Designing a binder for the tail end of a ribosomal protein

The target's only tryptophan is the last residue of its chain, and it sits at the edge of the surface considered here. Around it lie a leucine next to a glycine in a loop, an exposed strand arginine, a short run of mostly uncharged residues, and a glutamate near a serine. The target is the small ribosomal subunit protein uS8 from Candidatus Berkelbacteria, a protein that binds ribosomal RNA. The binder is a 70-residue minibinder. Every structure and every binding effect described below was predicted by computer, and none was measured.

Target sequence: MTDTLSDLLTRLRNATMASKELVMVKPSRAVTAVLKVLEEEGFVIKTSTTEDHCEVRLNTAQPIIHIKRLSKPGIRRYVKSSAIPRPRTGLGLIVISTPKGVLSGNQARKQKVGGELICEVW

Starting binder sequence: GLNLDEPYSKRELRAVQRRGARIVERIIQKNPRPSRSAVRAIKRLRRRLGNPRLTRRGGEEVIRELEALL

The two are predicted to dock like this:
Amino acid sequence: MTDTLSDLLTRLRNATMASKELVMVKPSRAVTAVLKVLEEEGFVIKTSTTEDHCEVRLNTAQPIIHIKRLSKPGIRRYVKSSAIPRPRTGLGLIVISTPKGVLSGNQARKQKVGGELICEVW
Amino acid sequence: GLNLDEPYSKRELRAVQRRGARIVERIIQKNPRPSRSAVRAIKRLRRRLGNPRLTRRGGEEVIRELEALL
């Protein structure tokens, strides 16, 4: 099965390497939720989702330089709120799936919820 | 030659953004825990690269400053 979240992250990385401003991805609840966090954090300007496609407009003022999947099918990484890592570089954010929704690591720590680590972005 | 006070074209801006991104990646590969001042500098320089009106002079300056962090 194609993992739609892994596909999203690959397409975002490839678009950044090619300096594209628009990216097309398959929609899913997970994809949409991650994109909302990236939009709130300034990496994405806007998303437009139809039944078959999700069009993502990237923020050229805050380009994604690094994006890495932290939890994969078969290797799930769950953490308590106190154990949510920060990016080692001091740049960017961690995206985490929690019972309160997909949040940035900072938001999850403030809400004192843990969850499954999704990706690191800077 | 080049008019350094003119903004990059879109194609040129994307190219300098790619160059900057590769340099940032190298900086972090060499020092995975950069100082707070280096992090602030990287963030500032990344913002400058994202400016659609970045001039050729500004882009050369940003690249030089990033390279100084290697």
């Amino acid at each position: 099965m194609t993992d739609t979240l892994s596909d999203l992250l690959t397409r975002l990385r490839n678009a950044t390497m090619a300096s594209k401003e628009l990216v097309m991805v398959k929609p899913s609840r997970a994809v949409t939720a991650v994109l909302k966090v990236l939009e709130e954090e300034g990496f994405v300007i806007k998303t437009s989702t139809t039944e078959d496609h999700c069009e993502v407009r990237l923020n050229t003022a805050q380009p994604i330089i690094h994006i890495k999947r932290l939890s994969k099918p078969g290797i799930r990484r769950y953490v308590k709120s106190s154990a949510i890592p920060r990016p080692r570089t001091g740049l960017g954010l961690i995206v985490i799936s929690t019972p309160k929704g997909v949040l940035s690591g900072n938001q999850a720590r403030k809400q004192k919820v843990g969850g499954e680590l999704i990706c690191e972005v800077w | 030659g080049l008019n350094l006070d003119e903004p990059y074209s879109k194609r040129e801006l994307r190219a300098v953004q790619r160059r900057g991104a590769r340099i940032v990646e190298r900086i972090i590969q060499k020092n995975p825990r950069p100082s707070r001042s280096a992090v602030r500098a990287i963030k500032r320089l990344r913002r400058r690269l994202g400016n659609p009106r970045l001039t050729r002079r500004g882009g050369e300056e940003v690249i030089r400053e990033l390279e100084a962090l290697l």

On the target, the tryptophan is Trp122, the loop pair is Gly90 and Leu91, the arginine is Arg57, the uncharged run spans Thr60 to Ile65, and the last pair is Ser19 and Glu21. The binder's first two helices and the loop joining them are where most of the changes fell. The starting design had no dependable predicted placement on the target, so its contacts could not be read. It served as the first template, the design against which each candidate was compared.

The first candidate carried Arg33Asn, in the loop between the binder's first two helices. The predicted outcome for engagement of the target was no change. Neither arginine nor the smaller, uncharged asparagine came with a trustworthy placement, so the contacts could not explain the tie. The template stayed as it was.

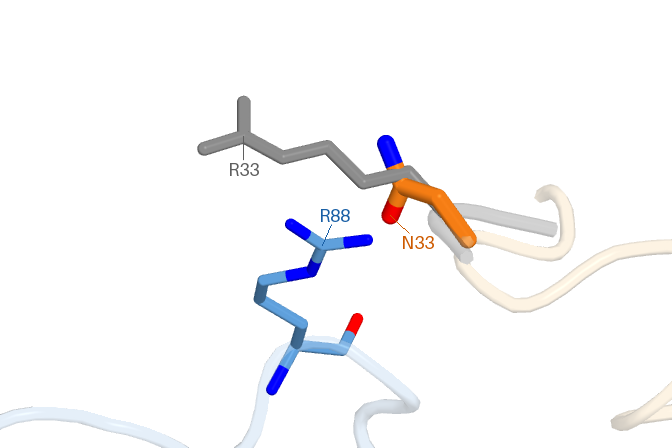
Close-up of Arg33Asn, with the old side chain in gray, the new one in orange and the target's Arg88 in blue. The close-ups each come from a single predicted structure, whose polar contacts are dashed; some don't hold up in repeat predictions, and the text doesn't count them.

The next candidate combined Lys10Arg, in helix 1, + Pro34Leu, in the interhelix loop. Compared with the template, the predicted advantage went to the variant, and it was large. A readable placement appeared, with binder Leu34 against target Leu91, a greasy pairing that probably helped. Binder Arg10 lay near target Arg57, a like charge that offers no obvious benefit. The two changes were not separated, so neither can claim the gain. Both were carried into the new template.

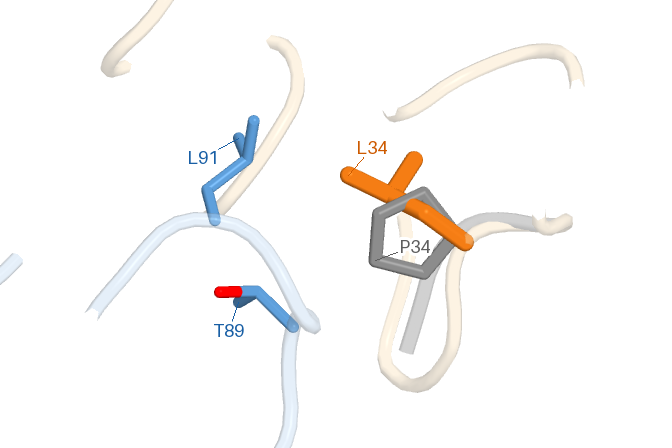
Close-up of Pro34Leu, with the old binder laid onto the new pose and the target's Thr89 and Leu91 drawn.

Pro52Lys came next, in a loop after helix 2. The variant was predicted to be affinity-preserving. Neither proline nor the longer, charged lysine held a steady contact with the target. A backbone-to-backbone hydrogen bond between binder Leu34 and target Thr89 appeared in this model, but it brought no predicted gain. The change was not kept.

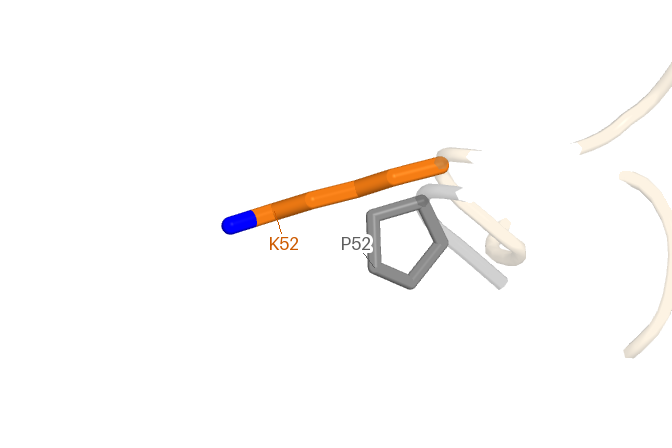
Close-up of Pro52Lys, where no target residue is close enough to be drawn.

Leu2Pro was then tried, near the start of the binder chain. The computed verdict was beneficial, by a plain margin. Neither side chain made a steady contact with the target, so the interface does not explain the result. An effect on the binder's own shape is possible, since proline stiffens a chain, but that is only an inference. Pro2 joined the template.

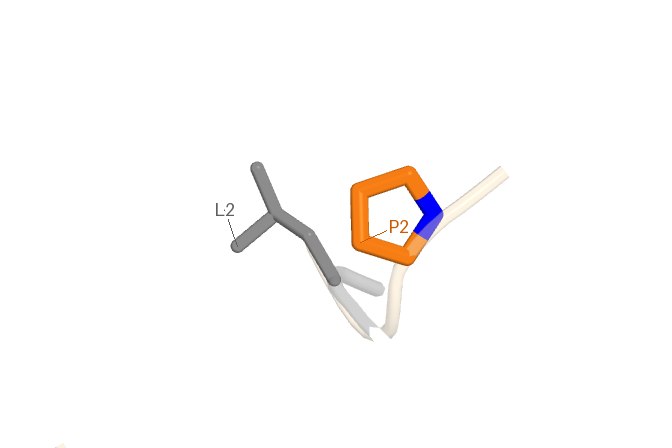
Close-up of Leu2Pro, where no target residue is close enough to be drawn.

Arg33Tyr + Ile42Arg followed, one in the interhelix loop and one in helix 2. This variant was predicted to bind the target far less tightly than the template. In the template, Arg33 had only slight contact with target Arg88 and Thr89, while Ile42 rested against target Leu91. The variant had no reliable placement. Putting a charge where a greasy side chain had met Leu91 is a likely cause, though the pair was tested together. The template stood.

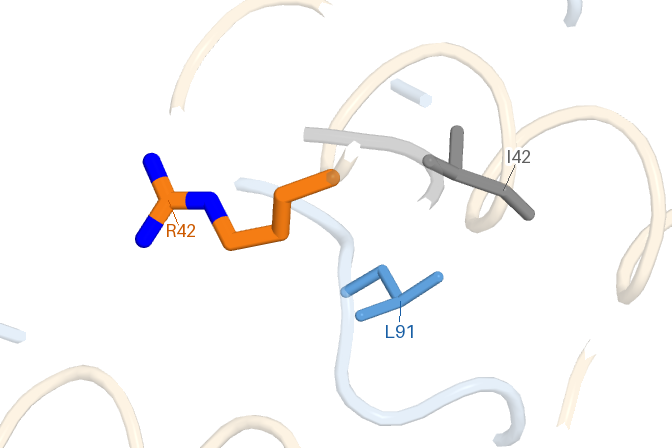
Close-up of Ile42Arg, with the target's Leu91 drawn.

Another pair was Ile28Gln, near the end of helix 1, + Gly50Asp, at the end of helix 2. The predicted outcome for engagement was a large loss. Ile28 had been nestled against target Leu91 and Trp122, and Gly50 had lightly touched target Ala61. Neither contact could be traced in the variant. Polar glutamine probably suits that greasy pocket poorly, but the aspartate may have contributed too. Neither change was kept.

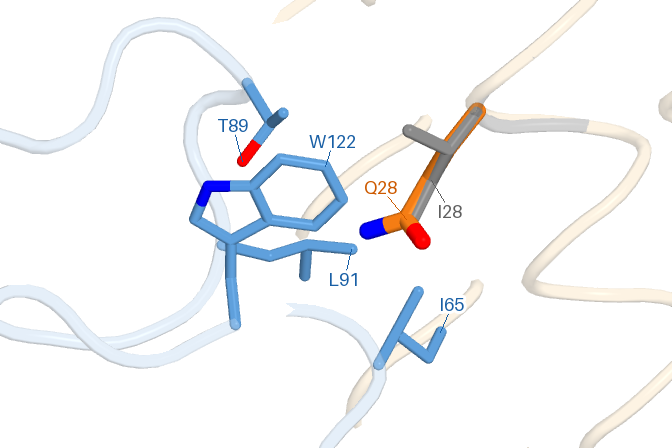
Close-up of Ile28Gln laid onto the earlier design's pose, with the target's Ile65, Thr89, Leu91 and Trp122 drawn.

Glu25Arg + Arg46Gln altered one residue in each of the first two helices. Against the template, the predicted advantage went to the variant, by a plain margin. Position 25 stayed against target Ile65 and position 46 against target Gln62. Nearby, binder Val39 gained contact with target Leu91 while binder Lys43 lost it. Uncharged, polar glutamine may suit Gln62 better than arginine did, but the pair was not separated. Both changes entered the template.

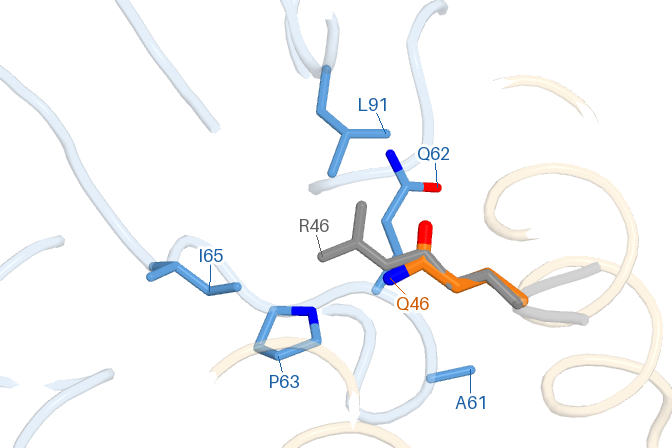
Close-up of Arg46Gln, with the target's Ala61, Gln62, Pro63, Ile65 and Leu91 drawn.

Arg14Glu + Val39Met came next, again one in each helix. The variant was predicted to be strongly affinity-lowering. In the template, Arg14 formed a salt bridge with target Glu21, and Val39 lay against target Gly90 and Leu91. The model lost its dependable placement. Glutamate facing Glu21 would replace attraction with repulsion, a likely part of the loss, while the share due to methionine is unknown. The template was unchanged.

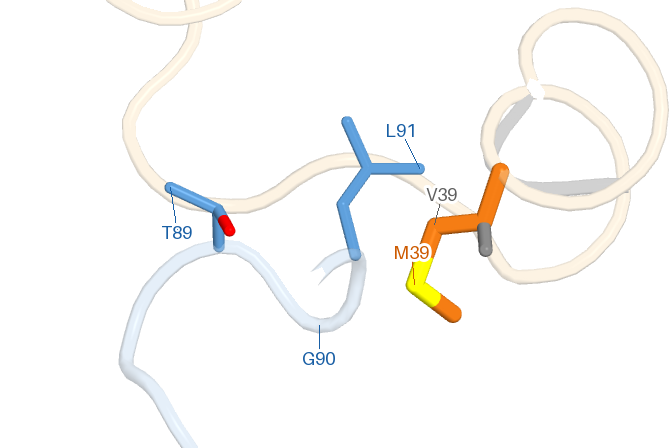
Close-up of Val39Met, with the target's Thr89, Gly90 and Leu91 drawn.

Ala21Glu changed a small residue in the middle of helix 1. The computed verdict was detrimental, and heavily so. Ala21 had sat against target Pro63, and no trustworthy contact remained for the glutamate. The likeliest reading is that a longer side chain did not fit in the space alanine had filled. Alanine was retained.

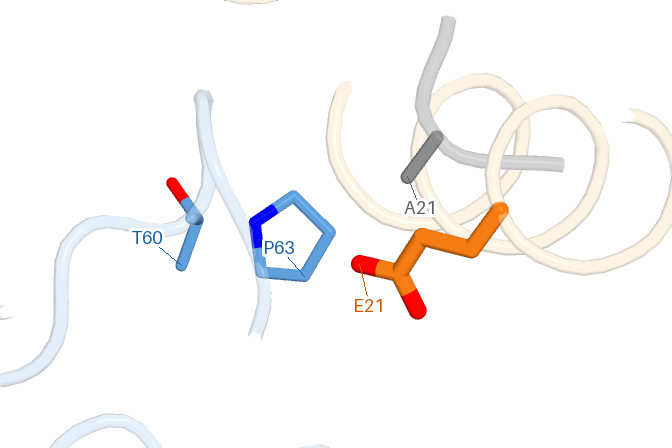
Close-up of Ala21Glu, with the target's Thr60 and Pro63 drawn.

Gln46Met, in helix 2, was tested alone. This variant was predicted to bind the target far less tightly than the template. The glutamine had been in contact with target Gln62, and the methionine model gave no reliable placement. The two side chains are similar in length, so the loss of polarity is the more likely cause. Gln46 stayed.

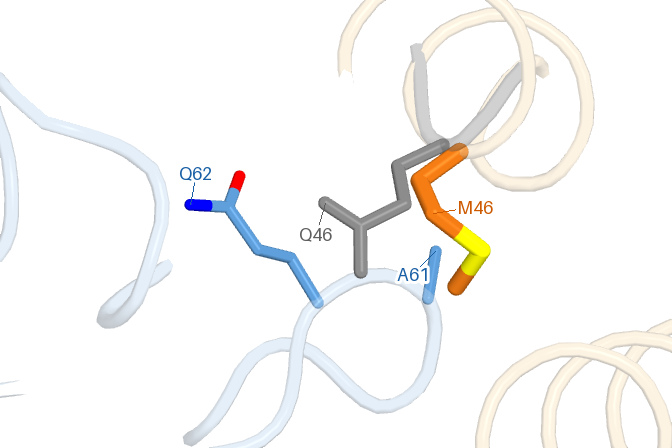
Close-up of Gln46Met laid onto the earlier design's pose, with the target's Ala61 and Gln62 drawn.

Arg14Lys + Gly50Pro returned to two positions already visited. The predicted outcome for engagement was a large loss. Lysine keeps the positive charge that had faced target Glu21, yet the salt bridge was not recovered in any dependable pose. Proline disrupts helices, so Gly50Pro may have been at fault, but this pair cannot settle it. Neither change was carried forward.

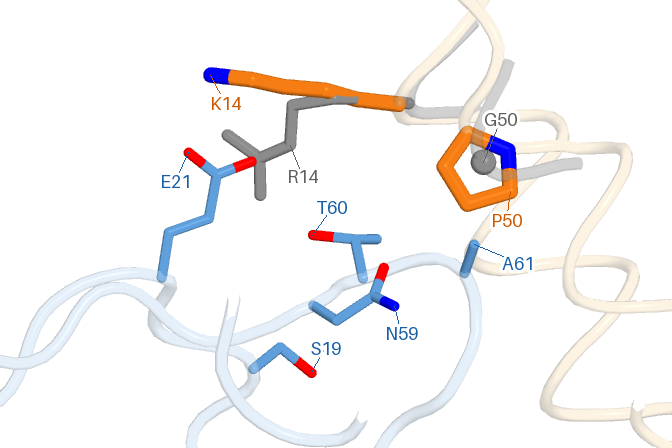
Close-up of Arg14Lys and Gly50Pro laid onto the earlier design's pose, with the target's Ser19, Glu21, Asn59, Thr60 and Ala61 drawn.

Arg18Tyr, in helix 1, was paired with Ile42Asp, in helix 2. Against the template, the predicted advantage went to the template, by a wide margin. The side chain of Arg18 had hydrogen-bonded to the backbone of target Ser19, and Ile42 had rested on target Leu91. Both contacts vanished along with a reliable pose. A charged aspartate beside leucine is a probable contributor, and the effect of the tyrosine remains unclear. The template held.

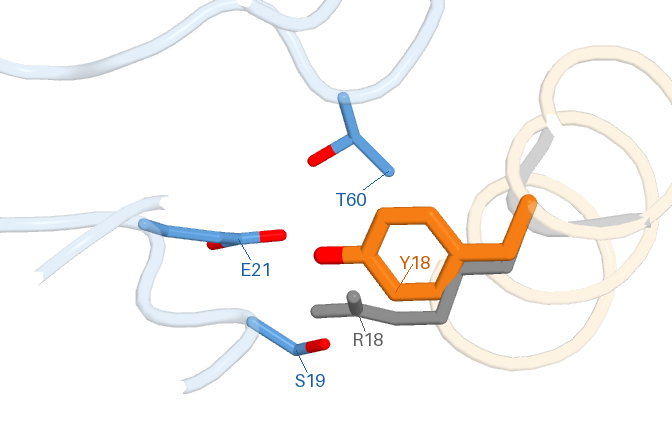
Close-up of Arg18Tyr laid onto the earlier design's pose, with the target's Ser19, Glu21 and Thr60 drawn.

Pro32Gly + Arg33Pro reworked the interhelix loop. The variant was predicted to be strongly affinity-lowering. Yet the contacts changed little: Gly32 kept a slight touch on target Thr89 but lost Arg88, Pro33 still grazed both, and binder Gln17 gained a hydrogen bond to target Thr60. These contacts do not explain so large a loss. The original loop was kept.

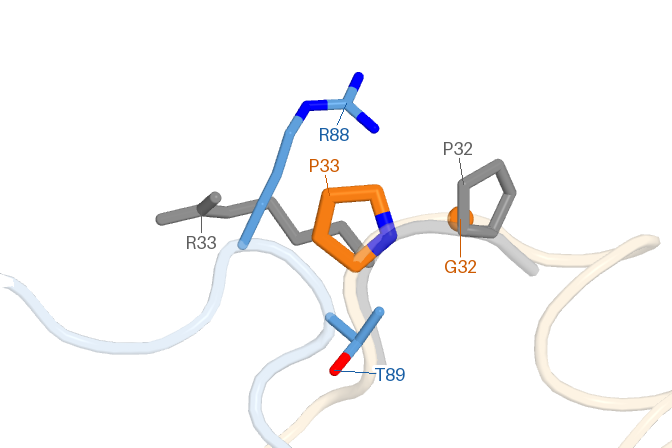
Close-up of Arg33Pro and Pro32Gly, with the target's Arg88 and Thr89 drawn.

Val39Phe placed a bulky aromatic ring in helix 2. The computed verdict was strongly detrimental. Phe39 still met target Leu91 but no longer Gly90. Binder Ile28 and Ile42 both lost their contact with Leu91, and Leu34 lost its backbone hydrogen bond with target Thr89. The ring was probably too large for its neighbors to stay in place. Valine remained.

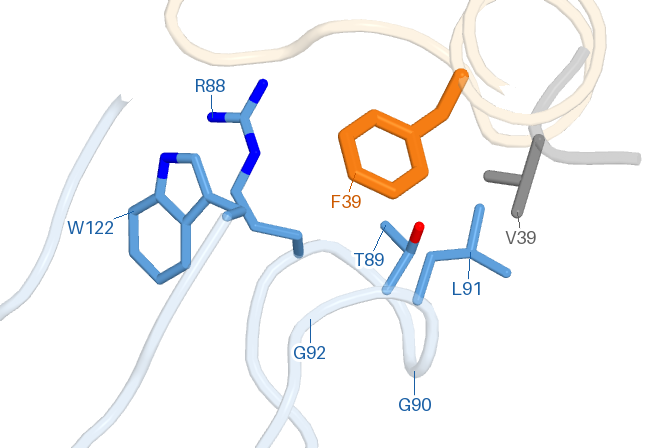
Close-up of Val39Phe, with the target's Arg88, Thr89, Gly90, Leu91, Gly92 and Trp122 drawn.

Ala21Leu + Val39Met enlarged one side chain in each helix. This variant was predicted to bind the target far less tightly than the template. Alanine's contact with target Pro63 and valine's with Gly90 and Leu91 were both lost with the dependable pose. Leucine and methionine are greasy, so added size is a likelier problem than polarity, though the two were not separated. The template stood.

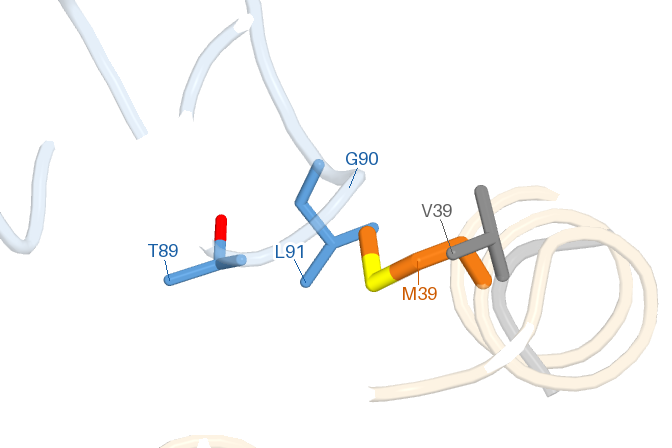
Close-up of Val39Met laid onto the earlier design's pose, with the target's Thr89, Gly90 and Leu91 drawn.

Val39Ile made a much gentler change at the same position in helix 2. The predicted outcome for engagement was a loss, plain rather than large. Isoleucine kept valine's contacts with target Gly90 and Leu91, so the contacts alone do not account for it. Its slightly greater size may have been enough to matter. Valine was kept.

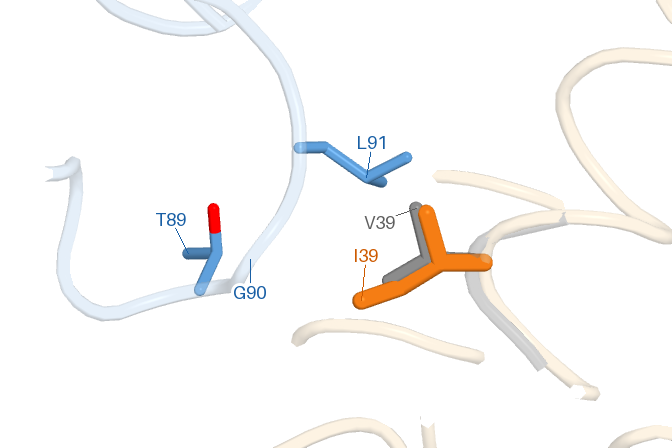
Close-up of Val39Ile, with the target's Thr89, Gly90 and Leu91 drawn.

Ala21Tyr put a large aromatic side chain in helix 1. Against the template, the predicted advantage went strongly to the template. The binder shifted. Tyr21 gained contacts with target Thr16 and Ile65, kept Pro63, and hydrogen-bonded to the backbone of Thr60. In exchange, binder Arg14 lost its salt bridge with target Glu21 and Gln17 lost Thr60. The bulk of tyrosine probably forced the shift, and the new contacts did not make up for it. Alanine stayed.

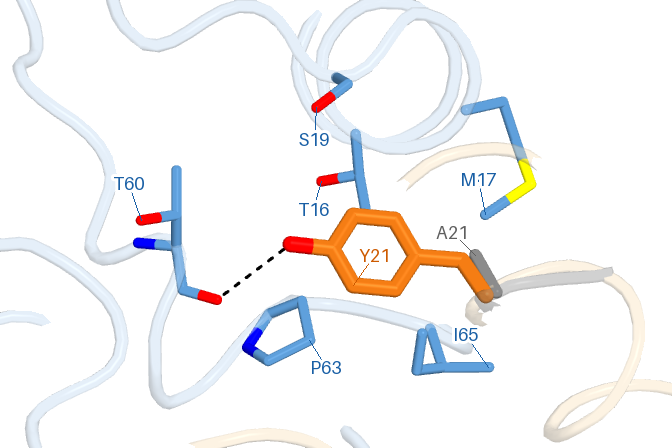
Close-up of Ala21Tyr, with the old binder laid onto the new pose and the target's Thr16, Met17, Ser19, Thr60, Pro63 and Ile65 drawn.

The overall best design was therefore the template carrying Leu2Pro, Lys10Arg, Glu25Arg, Pro34Leu and Arg46Gln. It was predicted to bind far better than the starting design, with a confident interface.

Final binder sequence: GPNLDEPYSRRELRAVQRRGARIVRRIIQKNPRLSRSAVRAIKRLQRRLGNPRLTRRGGEEVIRELEALL

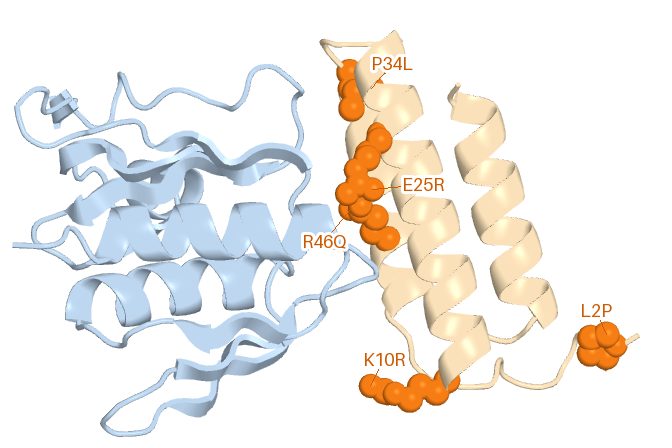
The whole final complex, with the target in pale blue, the binder in pale orange and the side chains that differ from the start shown as orange spheres.

What the predictions favor is a two-helix grip. Around target Leu91 and Trp122, they favor greasy side chains: Ile28, Leu34, Val39 and Ile42. Both charged replacements at 42 and the polar one at 28 came with large predicted losses, although always alongside another change. Position 39 wants valine: isoleucine and phenylalanine each did worse alone, and methionine did worse in two pairs. Position 21, facing target Pro63, wants alanine, since glutamate, tyrosine and, in a pair, leucine all fared far worse.

Along helix 1, Arg14 pairs with target Glu21 and Arg18 reaches the backbone of Ser19. Keeping both is the safer choice, though their replacements were only tested in pairs. At position 46, beside target Gln62, uncharged and polar glutamine is favored, and methionine is best avoided. Gly50, near target Ala61, is best left alone, with the same caution about pairs. The loop at 32 and 33 touches the target only lightly, yet changing both residues together was costly. Finally, Leu2Pro shows that a change can help in prediction without touching the target at all. Whether any of these designs truly binds remains unknown.